# Mutating a nanobody against a Paenisporosarcina DUF1934 protein

The target is a DUF1934 domain-containing protein from Paenisporosarcina, and the sequence used may represent one domain of it. The site spans β-strands and adjoining loops, mixing aromatic and aliphatic side chains with polar and charged ones.

Target sequence: MNTKVKVRLKTTIRQPNEEPEIYELWATGTLIEKDETSYLKYAEVQDDKDVNTTVKMGETEALVLRSGGINMRLPFIKDSEQTGSYDSEYGMLMVTTNTRQMTFEQNEHDGHFVVQYDLDVSGQPVGEYTLEFHYTEGSQ

Starting nanobody (VHH): EVQLVESGGGLVQPGRSLTLSCAASGFRFGALFKGWYRQAPGKQRELVAAILILGTNVADSVKGRFTISRDNAKNSIYLQMNSLRPEDTALYYCAAQVGLLTQDYWGQGTQVTVSS

Computed backbone of the complex, before any changes:
């Protein structure tokens, strides 16, 4: 089942003893429900790059895939460390997510998926990230 | 409210040096990506130098001549350009990636012209 949605992604980045930094992204996309699993798909057209994102949402497991100008795989398992990849024009980087919190709530018109994790890039701590995907059913 | 501001461009003679600066406001330069691109007329934008978690990346065309550095206290990055050549003439942009799922942030650019 495919439903058109409006997507807001809020990224919060926290470093020790600093105020959190908050970034927002808006897109249009599609909610796909298949085999009791919910996927959020959206595309971005910014700075002449076409990037497609797929989010497999869940309460204990999730996966973020990006493809196009950047290829990226970010796996998340609640209370666990996972290894992913980020292949950009600057080279391939191994990334590690240490997931602290994961929630997924959905009704007929709205969905809210949140993951909070520590990010390491090639073994170096980068910071604490919170990704908040909010999507709302709508045709426009 | 996120802003990158470049400065330090100008007209210089071949063989001379120039230092570009880029200051960030509204955010702190993170650990992911921060760096310099350039675009000459009629050409595609290209990476010049970047600071990543594990070190720096410098384009082959400027390796040995250009050096990128950062000053966390001033929330700034710098591009030291030595032994400048006419083919280095371009609009130089500062860029940053603060999150894996955020958009990239770009400055407005500073012009560097190398000519006799």
């Amino acid at each position: 089942m495919n439903t058109k949605v409006k997507v807001r992604l809020k990224t919060t980045i926290r470093q020790p003893n600093e105020e959190p930094e908050i970034y927002e992204l808006w897109a249009t996309g599609t909610l796909i429900e298949k085999d009791e699993t919910s996927y959020l798909k959206y595309a971005e057209v910014q700075d002449d790059k076409d990037v497609n994102t797929t989010v497999k949402m869940g309460e204990t497991e999730a996966l973020v895939l990006r493809s196009g100008g950047i290829n990226m795989r970010l796996p998340f398992i609640k209370d666990s460390e996972q290894t992913g990849s980020y292949d950009s024009e600057y080279g391939m980087l191994m990334v590690t997510t240490n997931t602290r919190q994961m929630t997924f709530e959905q009704n007929e018109h709205d969905g809210h998926f949140v993951v909070q994790y520590d990010l390491d890039v090639s073994g170096q701590p980068v910071g604490e990230y919170t990704l908040e995907f909010h999507y709302t059913e709508g045709s426009q | 409210e996120v802003q990158l501001v470049e400065s330090g461009g100008g007209l210089v003679q071949p063989g001379r040096s120039l230092t570009l600066s880029c200051a960030a406001s509204g955010f702190r330069f993170g650990a992911l990506f921060k760096g310099w691109y350039r675009q000459a007329p009629g050409k595609q934008r290209e990476l010049v130098a970047a600071i990543l978690i594990l070190g720096t990346n410098v384009a082959d065309s400027v390796k040995g001549r250009f050096t990128i550095s950062r000053d966390n206290a001033k929330n700034s990055i710098y591009l030291q350009m030595n032994s400048l050549r006419p083919e280095d003439t371009a609009l130089y942009y500062c860029a940053a990636q603060v999150g894996l799922l955020t958009q990239d942030y770009w400055g407005q650019g500073t012009q560097v012209t190398v000519s006799s």

Numbering runs sequentially along each chain, without an antibody scheme, and residues belong to the binder unless marked as the target's. All structures and changes in binding described here are computed predictions, not measurements.

In the starting model, CDR3 lies against target Y23, R66, Y86 and Y129. CDR1 and framework residues meet target Y90, while CDR2 covers target V121, Q124 and V126. Each step mutates the working design, meaning the best one so far.

1. Problem: What follows from L32→I in CDR1 and I53→F in CDR2? Solution: The pair is predicted to be neutral and is not kept. Either isomer at position 32 rests against target V126. F53 also reaches target V126, but lacks isoleucine's packing with target V121 and Q124. A new contact between A50 and target Y90 may offset that loss.

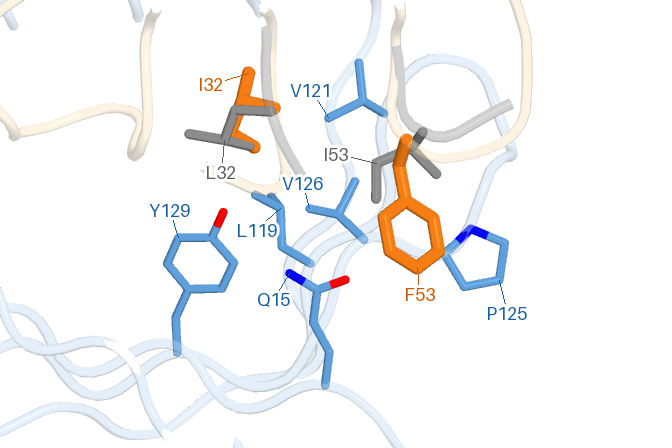
I53→F and L32→I near target V121 and V126, with old side chains gray (overlaid on the new pose), new ones orange and target residues blue. Each close-up shows one of several predicted models, with close polar atoms joined by dashes; the description keeps to bonds found in a majority of the models.

2. Problem: How does the design respond to F33→I in CDR1 and I53→V in CDR2? Solution: This step is predicted to be beneficial, and both mutations enter the working design. I33 still meets target Y90, and V53 retains target V121, Q124 and V126. A50 gains contact with target Y90, while F27 loses its packing with target Y23. Smaller branched side chains may let the surfaces settle together, though neither mutation is tested alone.

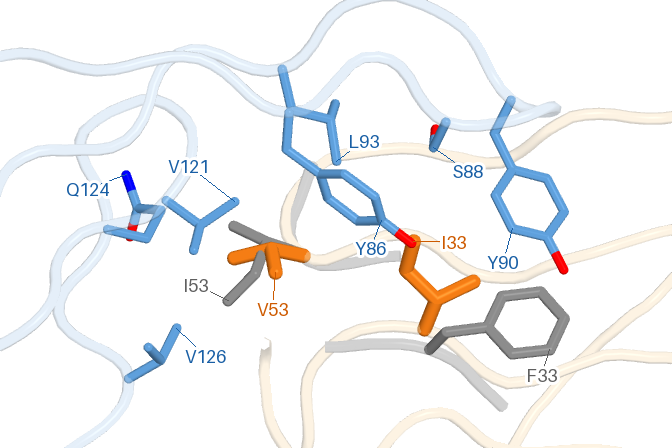
I53→V and F33→I among target Y90, V121, Q124 and V126.

3. Problem: What do R28→S and L32→N do in CDR1? Solution: They are predicted to be strongly deleterious and are dropped. The variant cannot be placed reliably on the target. In the working design, R28 forms a salt bridge with target E18, and L32 grazes target L119, V121, V126 and Y129. A polar amide may suit that hydrophobic patch poorly, but the two effects cannot be separated.

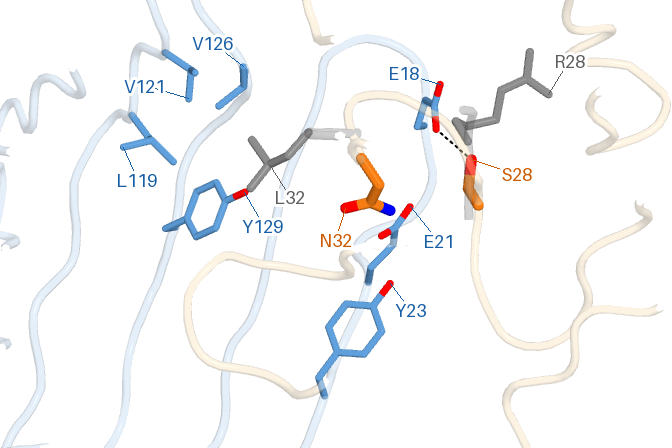
R28→S and L32→N with target E18, L119, V126 and Y129.

4. Problem: G30→N in CDR1 joins Q97→L, V98→L and Q103→G in CDR3. What results? Solution: The prediction is strongly deleterious, with no dependable binding mode, so the working design stands. G30 and Q103 only brush the target, whereas Q97 hydrogen-bonds to target Y86 and V98 sits against target Y23. Leucine cannot make that side-chain bond at 97 and adds bulk at 98; either could matter.

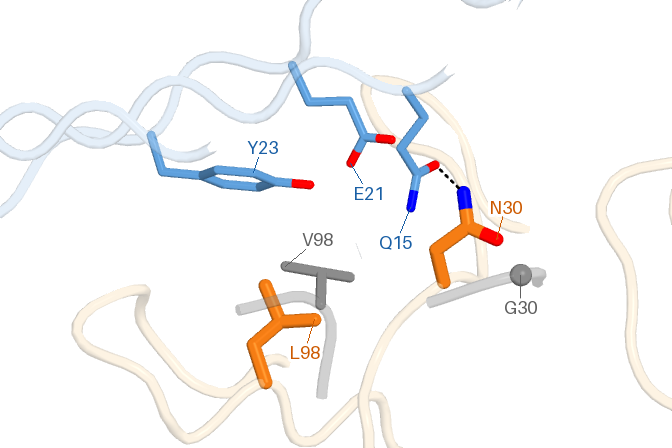
V98→L and G30→N near target Q15, E21 and Y23.

5. Problem: What is the effect of F27→K in CDR1 with V53→Y in CDR2? Solution: The pair is predicted to be deleterious and is set aside. Position 27 makes only glancing contact before and after. Y53 preserves valine's partners and adds a hydrogen bond to the backbone of target P125, while I33 and Y37 gain packing. These added contacts do not explain the decline.

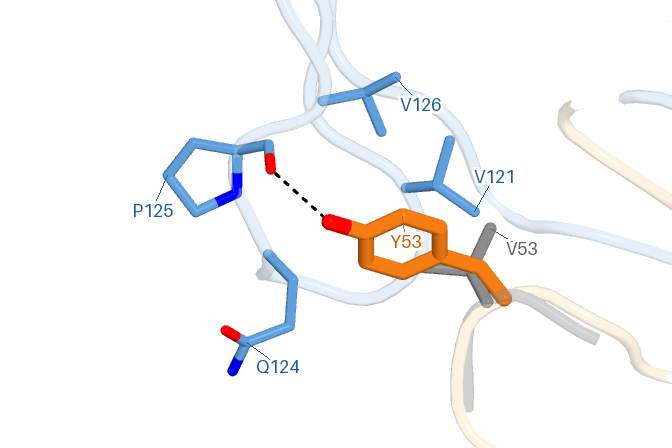
V53→Y beside target V121, Q124, P125 and V126.

6. Problem: How do L101→Q and D104→P fare in CDR3? Solution: Predicted to be strongly deleterious, they yield no credible complex and are discarded. L101 normally nestles against target L9, V64 and L131, where burying a polar glutamine is probably costly. D104 makes a backbone hydrogen bond to target Q46, which proline, being rigid and lacking an amide hydrogen, could disrupt.

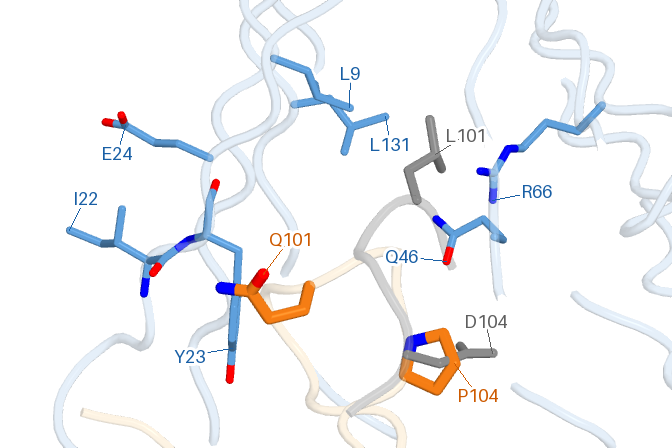
L101→Q and D104→P overlaid on the earlier pose, with target L9, Q46 and L131.

7. Problem: What happens with Q97→L and G99→T in CDR3? Solution: The step is predicted to be strongly deleterious, leaves the pose uncertain and is not adopted. G99 lies lightly against target I13 and Y129, and threonine adds a branched side chain there. As in step 4, the glutamine that bonds to target Y86 is gone, making Q97→L a shared suspect.

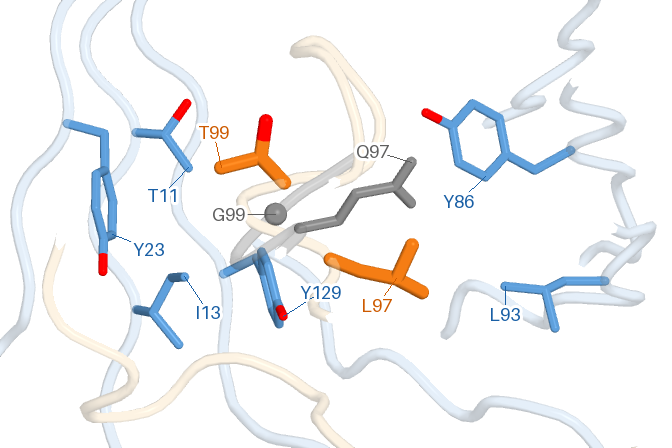
G99→T and Q97→L near target I13, Y86 and Y129.

8. Problem: R28→I in CDR1 accompanies V98→Y and L100→W in CDR3. What is expected? Solution: A strongly deleterious effect is predicted, with no reliable placement, and nothing is kept. V98 rests on target Y23, and L100 fits among target M72, L74, Y86 and L119. Two large aromatic rings may overcrowd this stretch of the loop. The charge that pairs with target E18 also disappears, so the cause is unresolved.

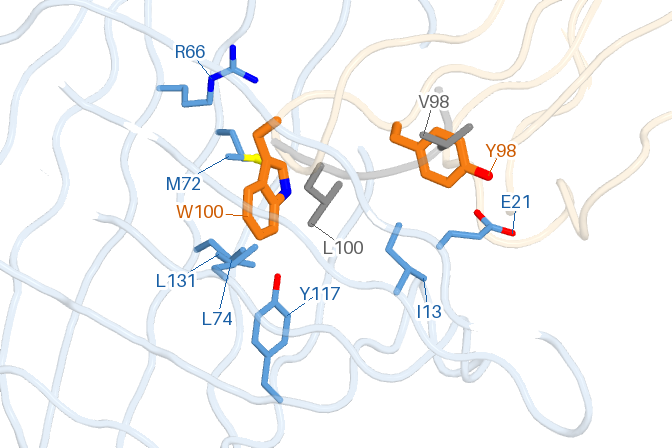
L100→W and V98→Y with target I13, R66, M72 and L74.

9. Problem: What comes of L52→G and L54→I in CDR2 plus Q97→L in CDR3? Solution: The set is predicted to be strongly deleterious and is left behind. No trustworthy pose emerges. Glycine removes the side chain that leans on target Y90, and isoleucine reshapes the one beside target Q124. Because Q97→L again removes the bond to target Y86, the CDR2 mutations cannot be judged separately.

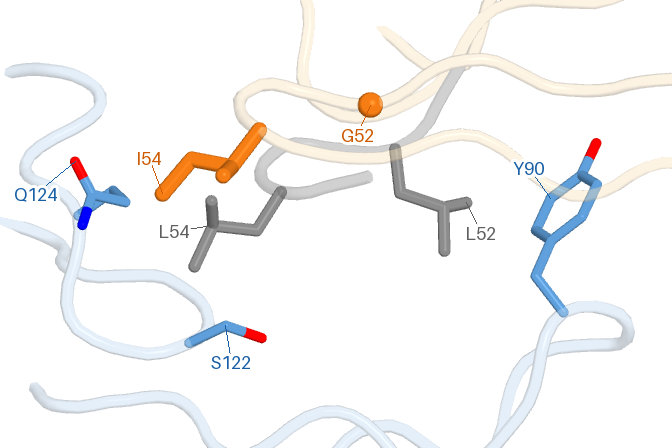
L54→I and L52→G overlaid on the earlier pose, with target Y90, S122 and Q124.

10. Problem: How does R28→T in CDR1 combine with V53→I in CDR2? Solution: Together they are predicted to be strongly deleterious, with no settled pose, and the working design is unchanged. Threonine cannot form the salt bridge to target E18, and isoleucine adds bulk against target V121, Q124 and V126. Yet the starting design accommodates I53, so the contacts hardly explain so large a drop.

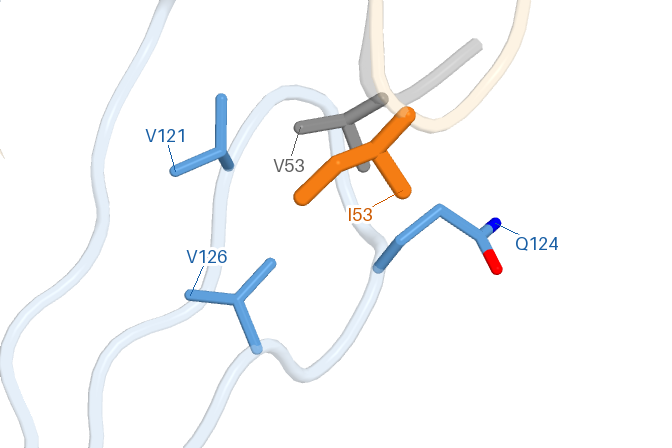
V53→I overlaid on the earlier pose, beside target V121, Q124 and V126.

11. Problem: What follows from R28→N in CDR1 and N57→R in CDR2? Solution: The predicted effect is neutral, and neither is retained. N28 trades the salt bridge with target E18 for a backbone hydrogen bond to target E21. Where N57 only skims target Y90, R57 lies against it and bonds to its backbone. The salt bridge therefore seems dispensable, at least when other contacts are gained.

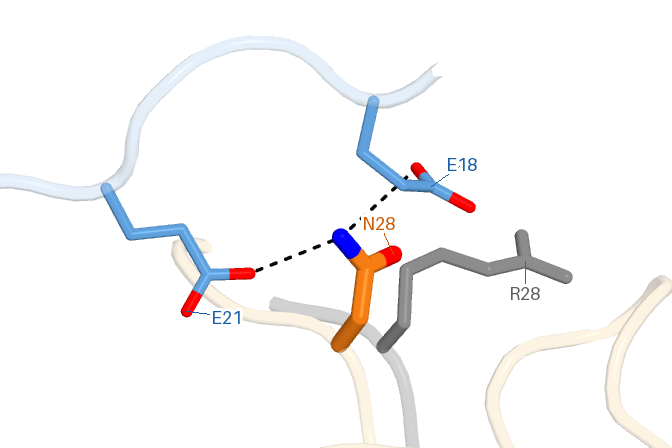
R28→N near target E18 and E21.

12. Problem: What do Q97→L and G99→F do in CDR3? Solution: They are predicted to be strongly deleterious and are rejected, as the model finds no convincing arrangement. Phenylalanine might be too large beside target I13 and Y129. However, every variant carrying Q97→L fares this way despite different companions, which implicates the lost hydrogen bond to target Y86 without proving its role.

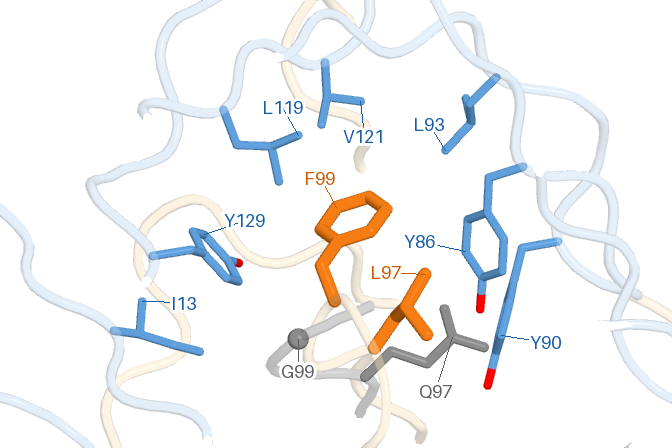
G99→F and Q97→L among target I13, Y86, L93 and Y129.

13. Problem: G30→S in CDR1 and L54→V in CDR2 come with Q103→R and D104→E in CDR3. What results? Solution: The combination is predicted to be beneficial and becomes the working design. E104 keeps the backbone bond to target Q46 and adds a salt bridge to target K49 and a hydrogen bond to target Y90. V54 shifts from target Q124 to target S122, while S30 and R103 remain peripheral. Glutamate's longer reach is a plausible contributor, though it is not isolated, and R28 also gains a salt bridge to target E21.

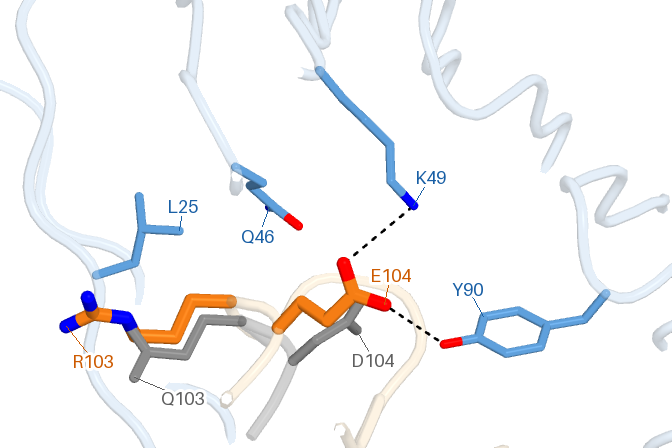
D104→E and Q103→R with target L25, Q46, K49 and Y90.

14. Problem: How do R28→Y in CDR1 and L101→Y in CDR3 fare? Solution: This pair is predicted to be strongly deleterious and is dropped. Y28 still touches target E18 but cannot replace the salt bridges to target E18 and E21. Y101 stays among target L9, M72 and L131, yet L100 loses its backbone bond to target R66, and V98 and T102 lose packing. The larger ring may displace its CDR3 neighbors, despite new hydrogen bonds elsewhere.

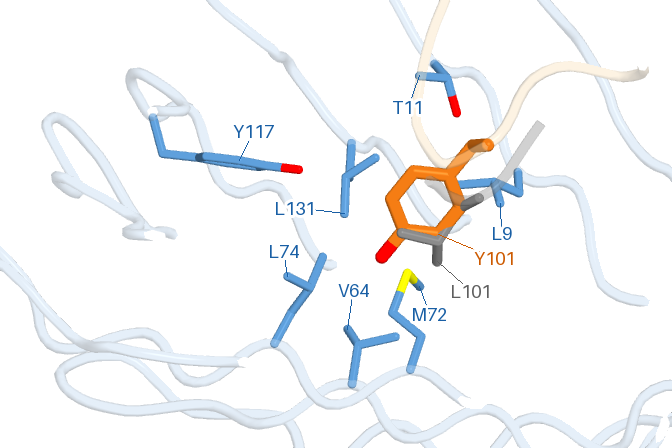
L101→Y among target L9, T11, M72, L74 and L131.

15. Problem: What is the effect of K34→M in CDR1 with G99→L in CDR3? Solution: The step is predicted to be beneficial, and both mutations carry forward. Where glycine scarcely reaches the target, L99 packs against target Y86, L93, L119 and V126 and makes a backbone hydrogen bond to target Y129. Position 34 goes from no stable contact to brushing target Y90. Filling the hydrophobic patch is the likelier explanation, although V53 gives up some packing and M34 may also contribute.

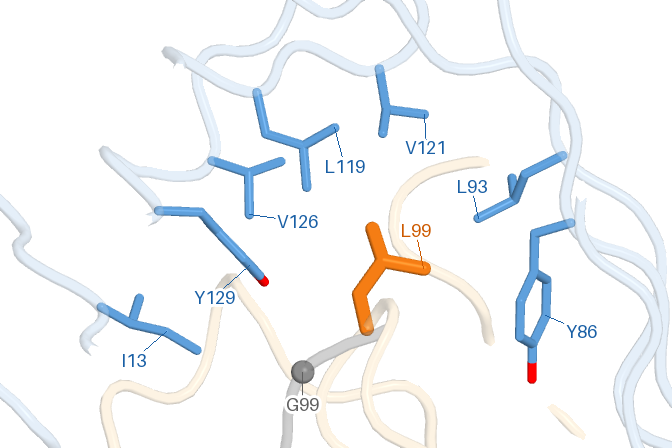
G99→L among target Y86, L93, L119, V126 and Y129.

16. Problem: What happens with V54→I in CDR2 and Y105→P in CDR3? Solution: The prediction is strongly deleterious, so the working design stays. I54 meets target S122 just as valine does, while P105 loses a faint contact with target Y23. Elsewhere, L99 loses its packing with target L93, and E104 approaches the like-charged target E89. These shifts suggest that proline distorts CDR3, though I54 may share responsibility.

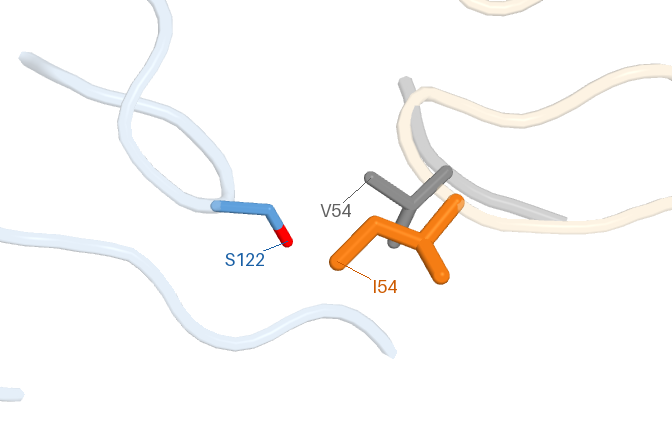
V54→I beside target S122, with the old binder overlaid on the new pose.

17. Problem: What comes of R28→S and F29→S in CDR1 plus L100→G in CDR3? Solution: The set is predicted to be beneficial and is adopted. S28 keeps contact with target Q15 but gives up the salt bridge to target E18, and position 29 has no lasting contact either way. G100 sheds packing with target M72, L74, Y117 and L119 while preserving the backbone bond to target R66. F27 loses its packing, but S30 and V53 gain target V126, and Q97 gains target Y90. The contacts alone do not explain the improvement; perhaps smaller residues let the loops reseat. The tolerance of S28 here also points toward L32→N as the trouble in step 3, albeit in a different background.

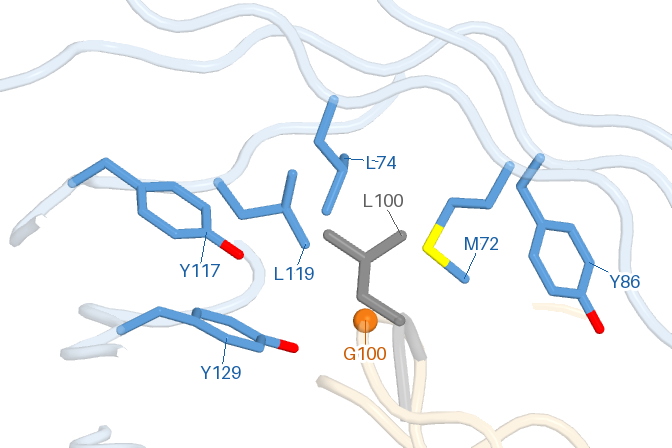
L100→G near target M72, L74, Y117 and L119.

The design from step 17 is the best overall. It combines the mutations of steps 2, 13, 15 and 17, has a confidently modelled interface and is predicted to bind far better than the start.

Final sequence: EVQLVESGGGLVQPGRSLTLSCAASGFSSSALIMGWYRQAPGKQRELVAAILVVGTNVADSVKGRFTISRDNAKNSIYLQMNSLRPEDTALYYCAAQVLGLTREYWGQGTQVTVSS

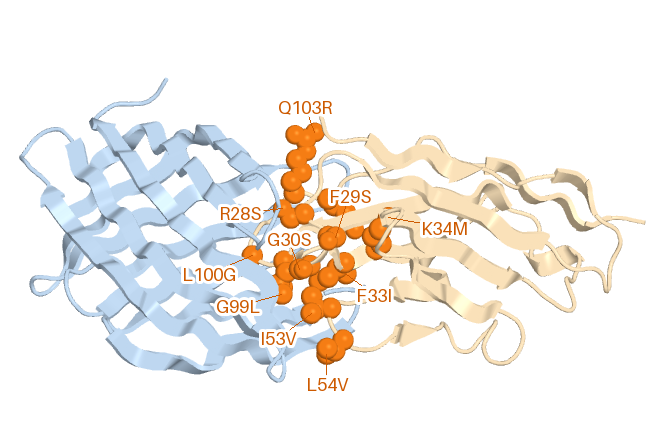
The whole final complex, with the target pale blue, the binder pale orange and side chains that differ from the start as orange spheres.

The predictions favor a binder that surrounds target Y86 and Y90 and covers the neighboring hydrophobic strands. I33, Y37, L47, A50 and L52 supply nonpolar and aromatic surfaces around target Y90, and glutamine at 97 offers a hydrogen bond to target Y86. Leucine at 99 fills the patch at target L93, L119 and V126, with compact valines at 53 and 54 beside target V121. On the polar side, glutamate at 104 reaches target K49 and Y90, and T102 bonds to target E44.

Position 101 appears to prefer leucine to glutamine or tyrosine. Position 100 can hold its backbone bond to target R66 with no side chain, and position 28 need not be charged. The predictions disfavor variants with leucine at 97, asparagine at 32, large aromatics at 98 and 100, or proline at 104 or 105. Since the mutations come in groups, each of these preferences remains an inference.